# Supplementary Note: Stepwise Redesign of a Nanobody against the Sporulation Protein SsgA

The target was SsgA, a protein from Actinomycetota that takes part in sporulation; the sequence used may be a single domain of it. The binder was a nanobody of 114 residues. Every structure and every binding outcome described here was computed, and none was measured in the laboratory.

Target sequence (SsgA): MSVIDDVDLRLVVPGDEGVQLTATLRFEASDPFAVEATFRAGAESISWVLGRDLLADGLHGDCGEGDVRVWPTVDRGRHVVMLQLSSPDGSALLAADATGLDAFLRRTYEAVPLGFEGDHLDLDSVVAKLLT

Starting nanobody sequence: QVQLQESGGGLVQAGGSLRLSCAASGSVEPGASMGWYRQAPGKQREFVAISIMGLSVYAGSVKGRFTISRDNAKNTVYLQMNSLEPEDTAVYYCNVFQNDEDYWGQGTQVTVSA

Predicted structure:
Amino acid sequence: MSVIDDVDLRLVVPGDEGVQLTATLRFEASDPFAVEATFRAGAESISWVLGRDLLADGLHGDCGEGDVRVWPTVDRGRHVVMLQLSSPDGSALLAADATGLDAFLRRTYEAVPLGFEGDHLDLDSVVAKLLT
Amino acid sequence: QVQLQESGGGLVQAGGSLRLSCAASGSVEPGASMGWYRQAPGKQREFVAISIMGLSVYAGSVKGRFTISRDNAKNTVYLQMNSLEPEDTAVYYCNVFQNDEDYWGQGTQVTVSA
């Protein structure tokens, strides 16, 4: 079972307007702790795997895990969730539409409720990926 | 501690092409974002293109006509500008962003005649 949706974001750059992007969020019930975010710019894309609970916590307060920090704020009069993504290739600051992210996450928790992730986890598939 | 040098500007007729270069020197991190902005007379500086985290992102007004590329070995970013229009006339500035700081070049003039 998959939950897939697009979320509008603004890439924070020098200047007033920033740059509009879209991310496709994907949740698979067989990997219930993770959300894959694919950020697209024309024909190019990059994917990040983000904690589902990290994103959900980020709707309500400042939090972070590894290379990802998440916090809610108001940006240009709209409620957003800030995503700070870091890697050896640099960092990016994104303002995601909070309503869209919240709606996506609610659908994932309807599919696999909090505390019930163990009933859906495909551990053999996860272990196989770690061993390659 | 980053210094930027733009080059490649000039005068071109509408429909023509130019290629801008920006060489960065000093303490440039591999993960720095590199990009291009422009400022026409009497207007605010506006975003043109950025190379960040493996993505090339463009302002809507230049999408499909301009291409940003990057040579990390030379710490150099390029802007290939095709199908130029008089509205592209501006001073083009190189930007490097790293460690929460912006670094700017002095700019190179691009003039597109009708």

Residues are numbered sequentially along each chain as shown, so the nanobody numbers do not follow an antibody numbering scheme.

In the starting model, the nanobody met the target largely through its second binding loop, CDR2. There I52 lay against target residues L11 and A92, and M53 sat among W48, G90, S91 and A92. L55 covered E44, S45 and I46, while V57 rested on V19 and L21. S56 made two hydrogen bonds to E44, one of them from its own backbone. The framework contributed as well: Y37 hydrogen-bonded to the backbone of P14 and lay against that residue, W104 also contacted P14, and F47 touched V19. From CDR3, N95 and D102 reached P14. Much of the contacted surface was therefore nonpolar, with the acidic E44 at one side.

Each design below altered the working design, meaning the best one so far by prediction. A mutation was carried forward only if its design was predicted to surpass the working design.

## 1. F97→I

The mutation F97→I replaced an aromatic residue in CDR3 with a smaller aliphatic one. F97 had made no lasting contact with the target. The predicted affinity conferred by F97→I exceeded that of the starting design, and the mutation was carried forward. In the new model, I97 rested against target P14. A plausible reason is that the smaller nonpolar side chain was easier to accommodate beside the proline than the bulky ring.

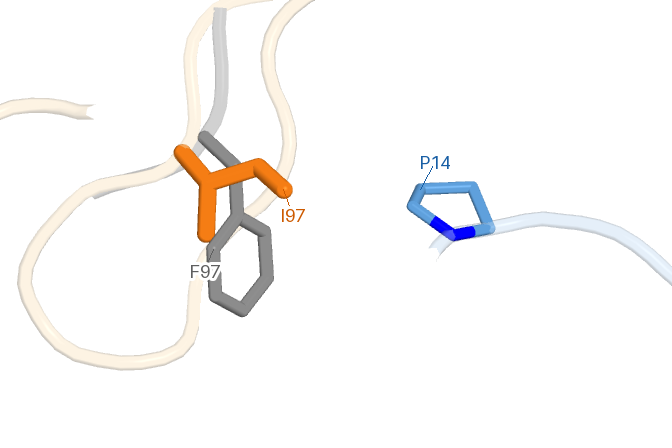
Close-up of F97→I, with the old side chain in gray, the new one in orange and target residue P14 in blue. These views use one predicted model apiece and draw its polar contacts as dashes; the text goes by what most predictions agree on, which may be fewer bonds.

## 2. M53→Y

The mutation M53→Y exchanged a flexible thioether side chain in CDR2 for a rigid aromatic one with a hydroxyl group. M53 had nestled among target residues W48, L85, G90, S91 and A92. As long as M53→Y was included, the binder was expected to underperform the working design by a wide margin, so M53 was kept. The model no longer placed the nanobody on the target with confidence, which leaves no new contacts to interpret. The likely problem is that a rigid ring could not fit where the flexible methionine had.

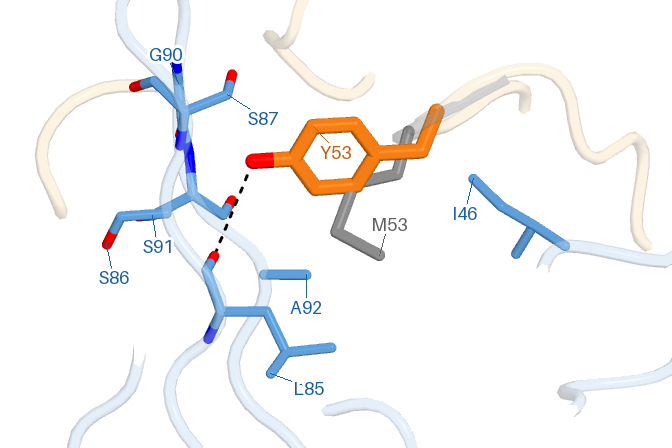
Close-up of M53→Y, with target residues I46, L85, S86, S87, G90, S91 and A92.

## 3. I50→N

The mutation I50→N put a polar amide in place of an aliphatic side chain at the start of CDR2. I50 had made only slight contact with target residues L11 and V13. Computationally, the binder carrying I50→N bound far less favorably than the working design, and I50 was retained. Confidence in the docked arrangement was lost. The polar side chain was probably a poor match for the two nonpolar target residues nearby.

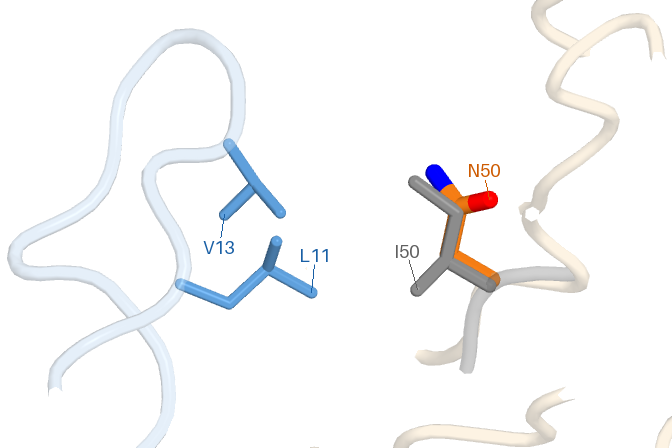
Close-up of I50→N, with target residues L11 and V13.

## 4. N95→S

The mutation N95→S shortened a polar residue in CDR3. N95 had grazed target P14. The interface with the target after N95→S was predicted to be about as stable as before, and the working design was left unchanged. S95 kept no lasting contact of its own, although V57, in CDR2, now reached target L11. Losing so slight a contact may simply have cost little.

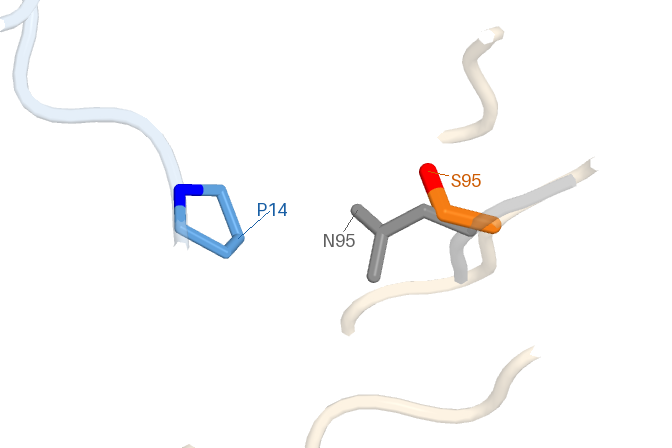
Close-up of N95→S, with target residue P14.

## 5. I97→Q

The mutation I97→Q returned to the CDR3 position altered in the first design, replacing the aliphatic side chain with a longer, polar one. I97 had rested against target P14. The predicted affinity conferred by I97→Q roughly equaled that of the working design, and I97 stayed in place. Q97 also lay against P14, and L55 gained a contact with target A41. Since both side chains met the proline, the contact itself may matter more here than whether the side chain is polar.

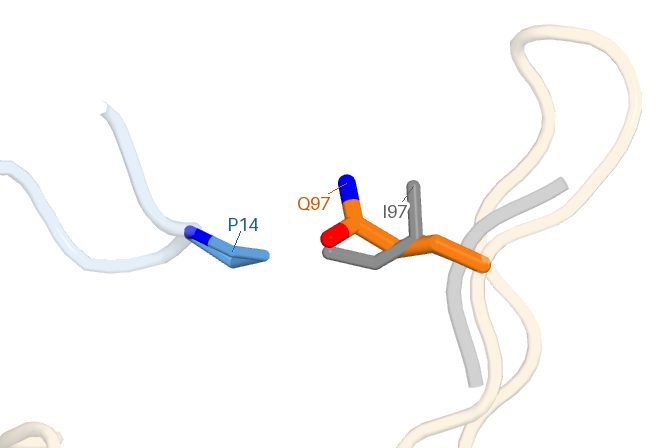
Close-up of I97→Q, with target residue P14.

## 6. G31→D/L55→M

Two mutations were made together: G31→D, which added an acidic side chain in CDR1, and L55→M, which substituted a more flexible nonpolar residue in CDR2. G31 had lightly touched target residues P88, D89, G90 and S91, whereas L55 had covered E44, S45 and I46. As long as G31→D/L55→M was included, the binder was expected to underperform the working design, and neither mutation was kept. D31 now contacted G90, while M55 met F39, S45 and I46 but no longer E44. These contacts do not clearly explain the decline, and the pair was not separated, so neither mutation can be singled out.

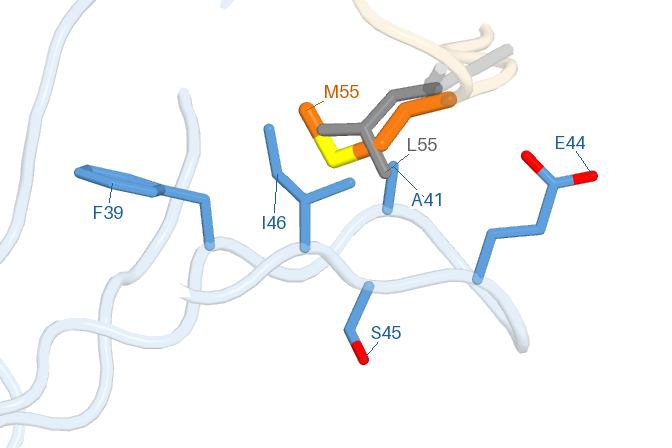
Close-up of L55→M, with target residues F39, A41, E44, S45 and I46.

## 7. G54→K

The mutation G54→K introduced a long, positively charged side chain at a CDR2 position that had none. G54 had only brushed target E44. Computationally, the binder carrying G54→K bound more favorably than the working design, and the mutation was carried forward. K54 contacted target D89 and formed a salt bridge with it, and V57 touched L11. The attraction between opposite charges is the likely source of the predicted gain.

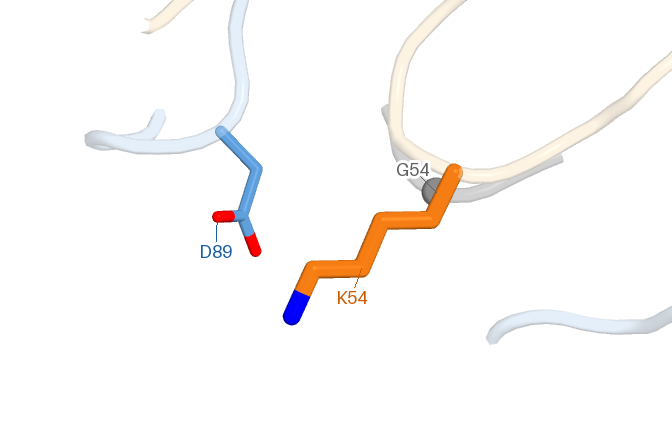
Close-up of G54→K, with target residue D89.

## 8. I50→P

The mutation I50→P tested a rigid, nonpolar residue at the CDR2 position where asparagine had been tried. I50 still made slight contact with target residues L11 and V13. The interface with the target after I50→P was predicted to be much less stable, and I50 was retained. Again, the model gave no dependable placement of the nanobody. Because proline is nonpolar, polarity cannot be the whole story at this position; its rigid ring may have disturbed the loop.

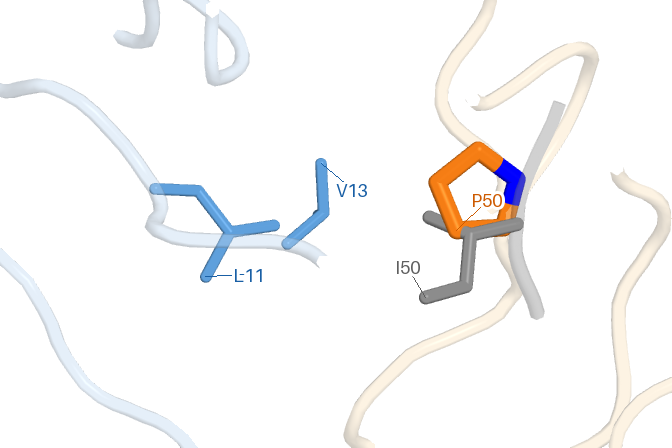
Close-up of I50→P, with target residues L11 and V13.

## 9. S33→T/N95→V

Two mutations were combined: S33→T, which added a methyl group in CDR1, and N95→V, which replaced a polar CDR3 residue with an aliphatic one. S33 had lightly touched target S91, and N95 had done the same with P14. The predicted affinity conferred by S33→T/N95→V exceeded that of the working design, and both mutations were carried forward. T33 still made only slight contact with S91, V95 had no lasting target contact, and V57 gave up its contact with L11. The contacts therefore do not explain the gain, and this design alone cannot divide it between the two mutations.

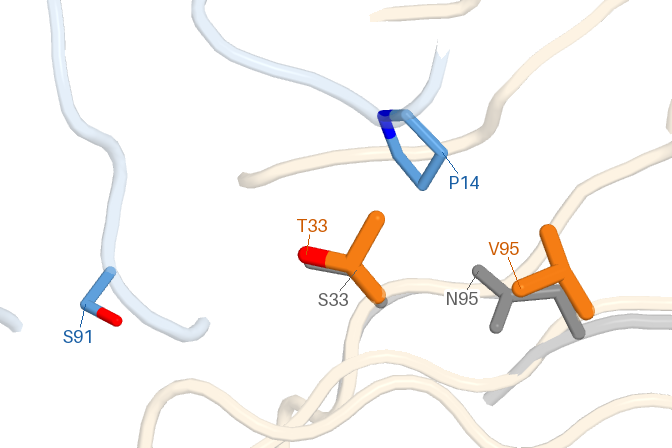
Close-up of S33→T/N95→V, with target residues P14 and S91.

## 10. T33→S

The mutation T33→S reversed one half of the preceding pair while leaving V95 in place. T33 had touched target S91 lightly. As long as T33→S was included, the binder was expected to track the working design closely, so T33 stayed. S33 made the same slight contact with S91. With threonine apparently dispensable, N95→V probably supplied most of the gain predicted for the pair, though a small contribution from S33→T cannot be excluded.

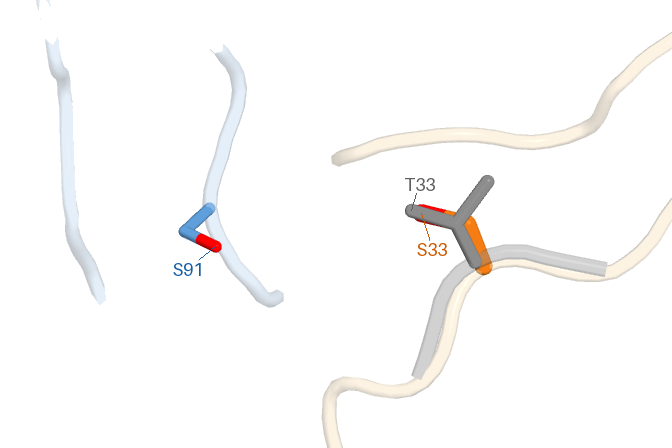
Close-up of T33→S, with target residue S91.

## 11. E29→D

The mutation E29→D shortened an acidic side chain in CDR1 and preserved its charge. E29 had made no lasting contact with the target. Computationally, the binder carrying E29→D bound comparably to the working design, which was left unchanged. D29 likewise made no lasting contact. A small change that kept the charge, away from the target, would be expected to matter little.

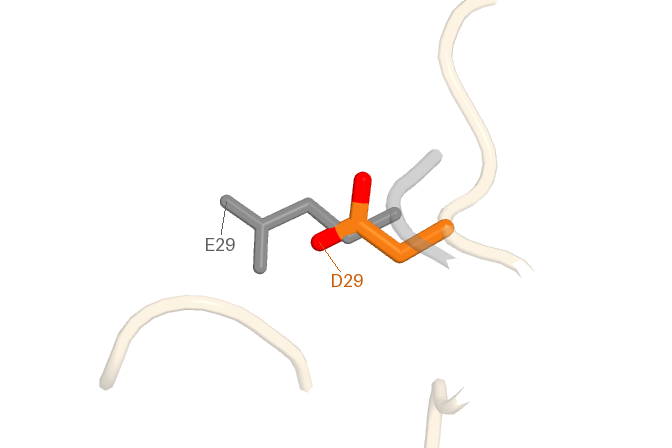
Close-up of E29→D, where no target residue is close enough to be drawn.

## 12. I50→V

The mutation I50→V trimmed the CDR2 side chain slightly while keeping it aliphatic and branched. I50 now rested against target V13. The interface with the target after I50→V was predicted to be about as stable as before, and I50 remained in the working design. V50 made only slight contact, with L11. The similar size and nonpolar character of the two residues plausibly account for the tie.

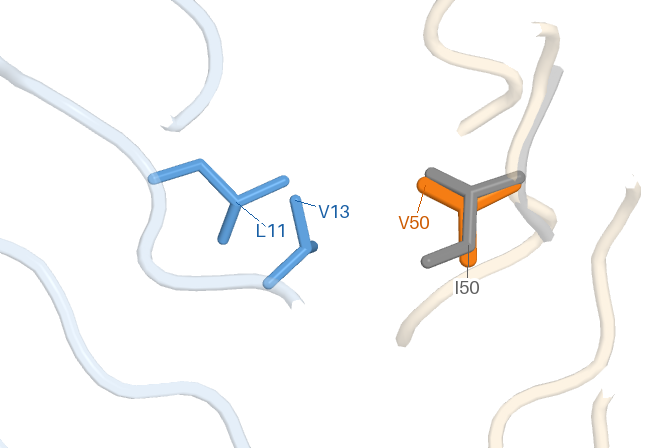
Close-up of I50→V, with target residues L11 and V13.

## 13. T33→W

The mutation T33→W placed a large aromatic side chain at the CDR1 position that had held serine and threonine. T33 had touched target S91 lightly. The predicted affinity conferred by T33→W trailed that of the working design by a wide margin, and T33 was kept. Yet W33 contacted V12, V13 and S91 and hydrogen-bonded to the backbone of S91, while S56 gained a hydrogen bond to E44. The added contacts do not explain the decline; the sheer size of tryptophan may have carried a cost that they do not show.

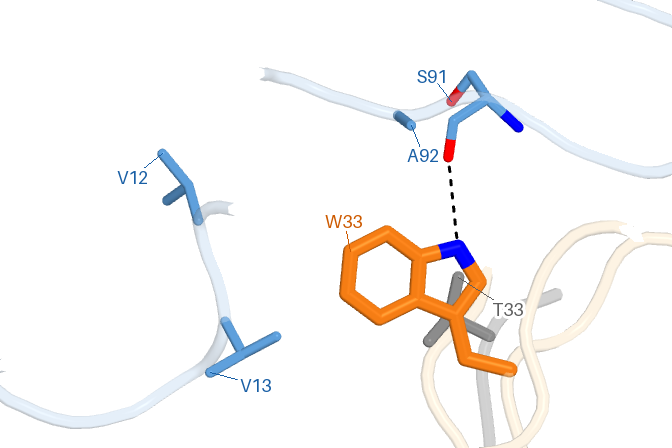
Close-up of T33→W, with target residues V12, V13, S91 and A92.

## 14. I52→L

The mutation I52→L exchanged one aliphatic side chain in CDR2 for another of equal size but different branching. I52 had lain against target residues L11 and A92. As long as I52→L was included, the binder was expected to underperform the working design, and I52 was retained. L52 met the same two residues, but L55 lost its contact with A41. The difference in side-chain shape may have been enough to loosen the fit.

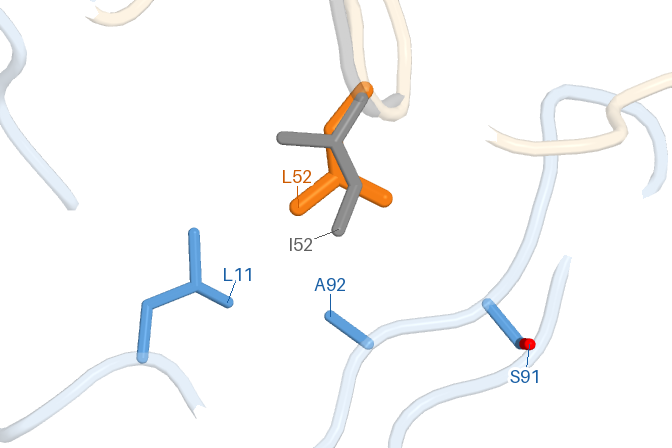
Close-up of I52→L, with target residues L11, S91 and A92.

## 15. S56→P

The mutation S56→P replaced a small polar residue in CDR2 with a rigid, nonpolar one. S56 had formed a hydrogen bond from its backbone to target E44. Computationally, the binder carrying S56→P bound comparably to the working design, so S56 stayed. P56 lost the hydrogen bond but lay against E44 instead. One contact may have offset the loss of the other.

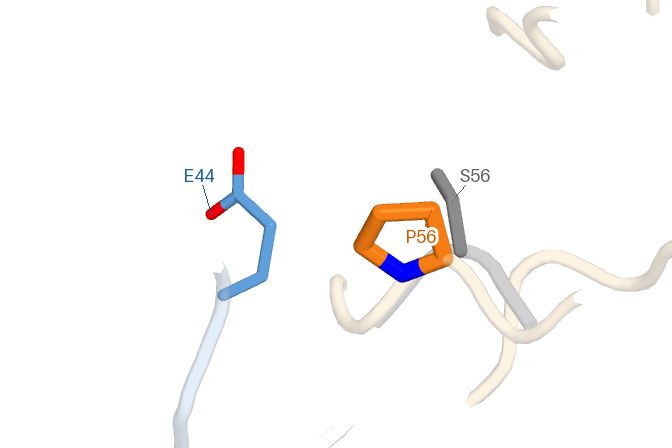
Close-up of S56→P, with target residue E44.

## The resulting design

The best design by prediction was the one established by S33→T/N95→V, which also carried F97→I and G54→K. It was predicted to bind far better than the starting nanobody, and its modeled interface was confident.

Final nanobody sequence: QVQLQESGGGLVQAGGSLRLSCAASGSVEPGATMGWYRQAPGKQREFVAISIMKLSVYAGSVKGRFTISRDNAKNTVYLQMNSLEPEDTAVYYCVVIQNDEDYWGQGTQVTVSA

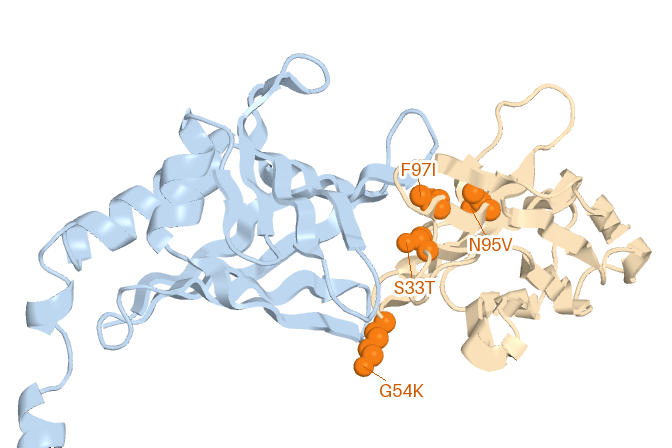
The whole final complex, with the target in pale blue, the binder in pale orange and the side chains that differ from the start shown as orange spheres.

## What this target wants from a binder

The predictions favor a nonpolar CDR2 shaped closely to the target. Position 50, facing L11 and V13, accepted isoleucine or valine, but not asparagine or proline. At position 52, beside L11 and A92, isoleucine was preferred to leucine. Methionine suited position 53, among W48, G90, S91 and A92, where tyrosine was strongly disfavored. Leucine at position 55 covered A41, E44, S45 and I46; methionine there was tried only alongside G31→D, so its own effect is unknown.

Charge appears useful at position 54, where lysine can pair with target D89. Near P14, position 97 favored isoleucine or glutamine over phenylalanine. Valine at position 95 probably helped, while serine there matched asparagine, but the benefit of valine has no visible basis in the contacts. Position 33 should stay small: serine and threonine performed alike, and tryptophan was strongly disfavored despite its added contacts. Positions 29 and 56 tolerated the single changes tried.

Y37 and W104 against P14, and F47 and V57 against V19, complete the modeled interface. They were never varied, so keeping them is a cautious choice rather than a tested one. Overall, the predictions favor closely fitted aliphatic side chains and a well-placed positive charge, and they warn against bulky or rigid replacements where the fit is already close.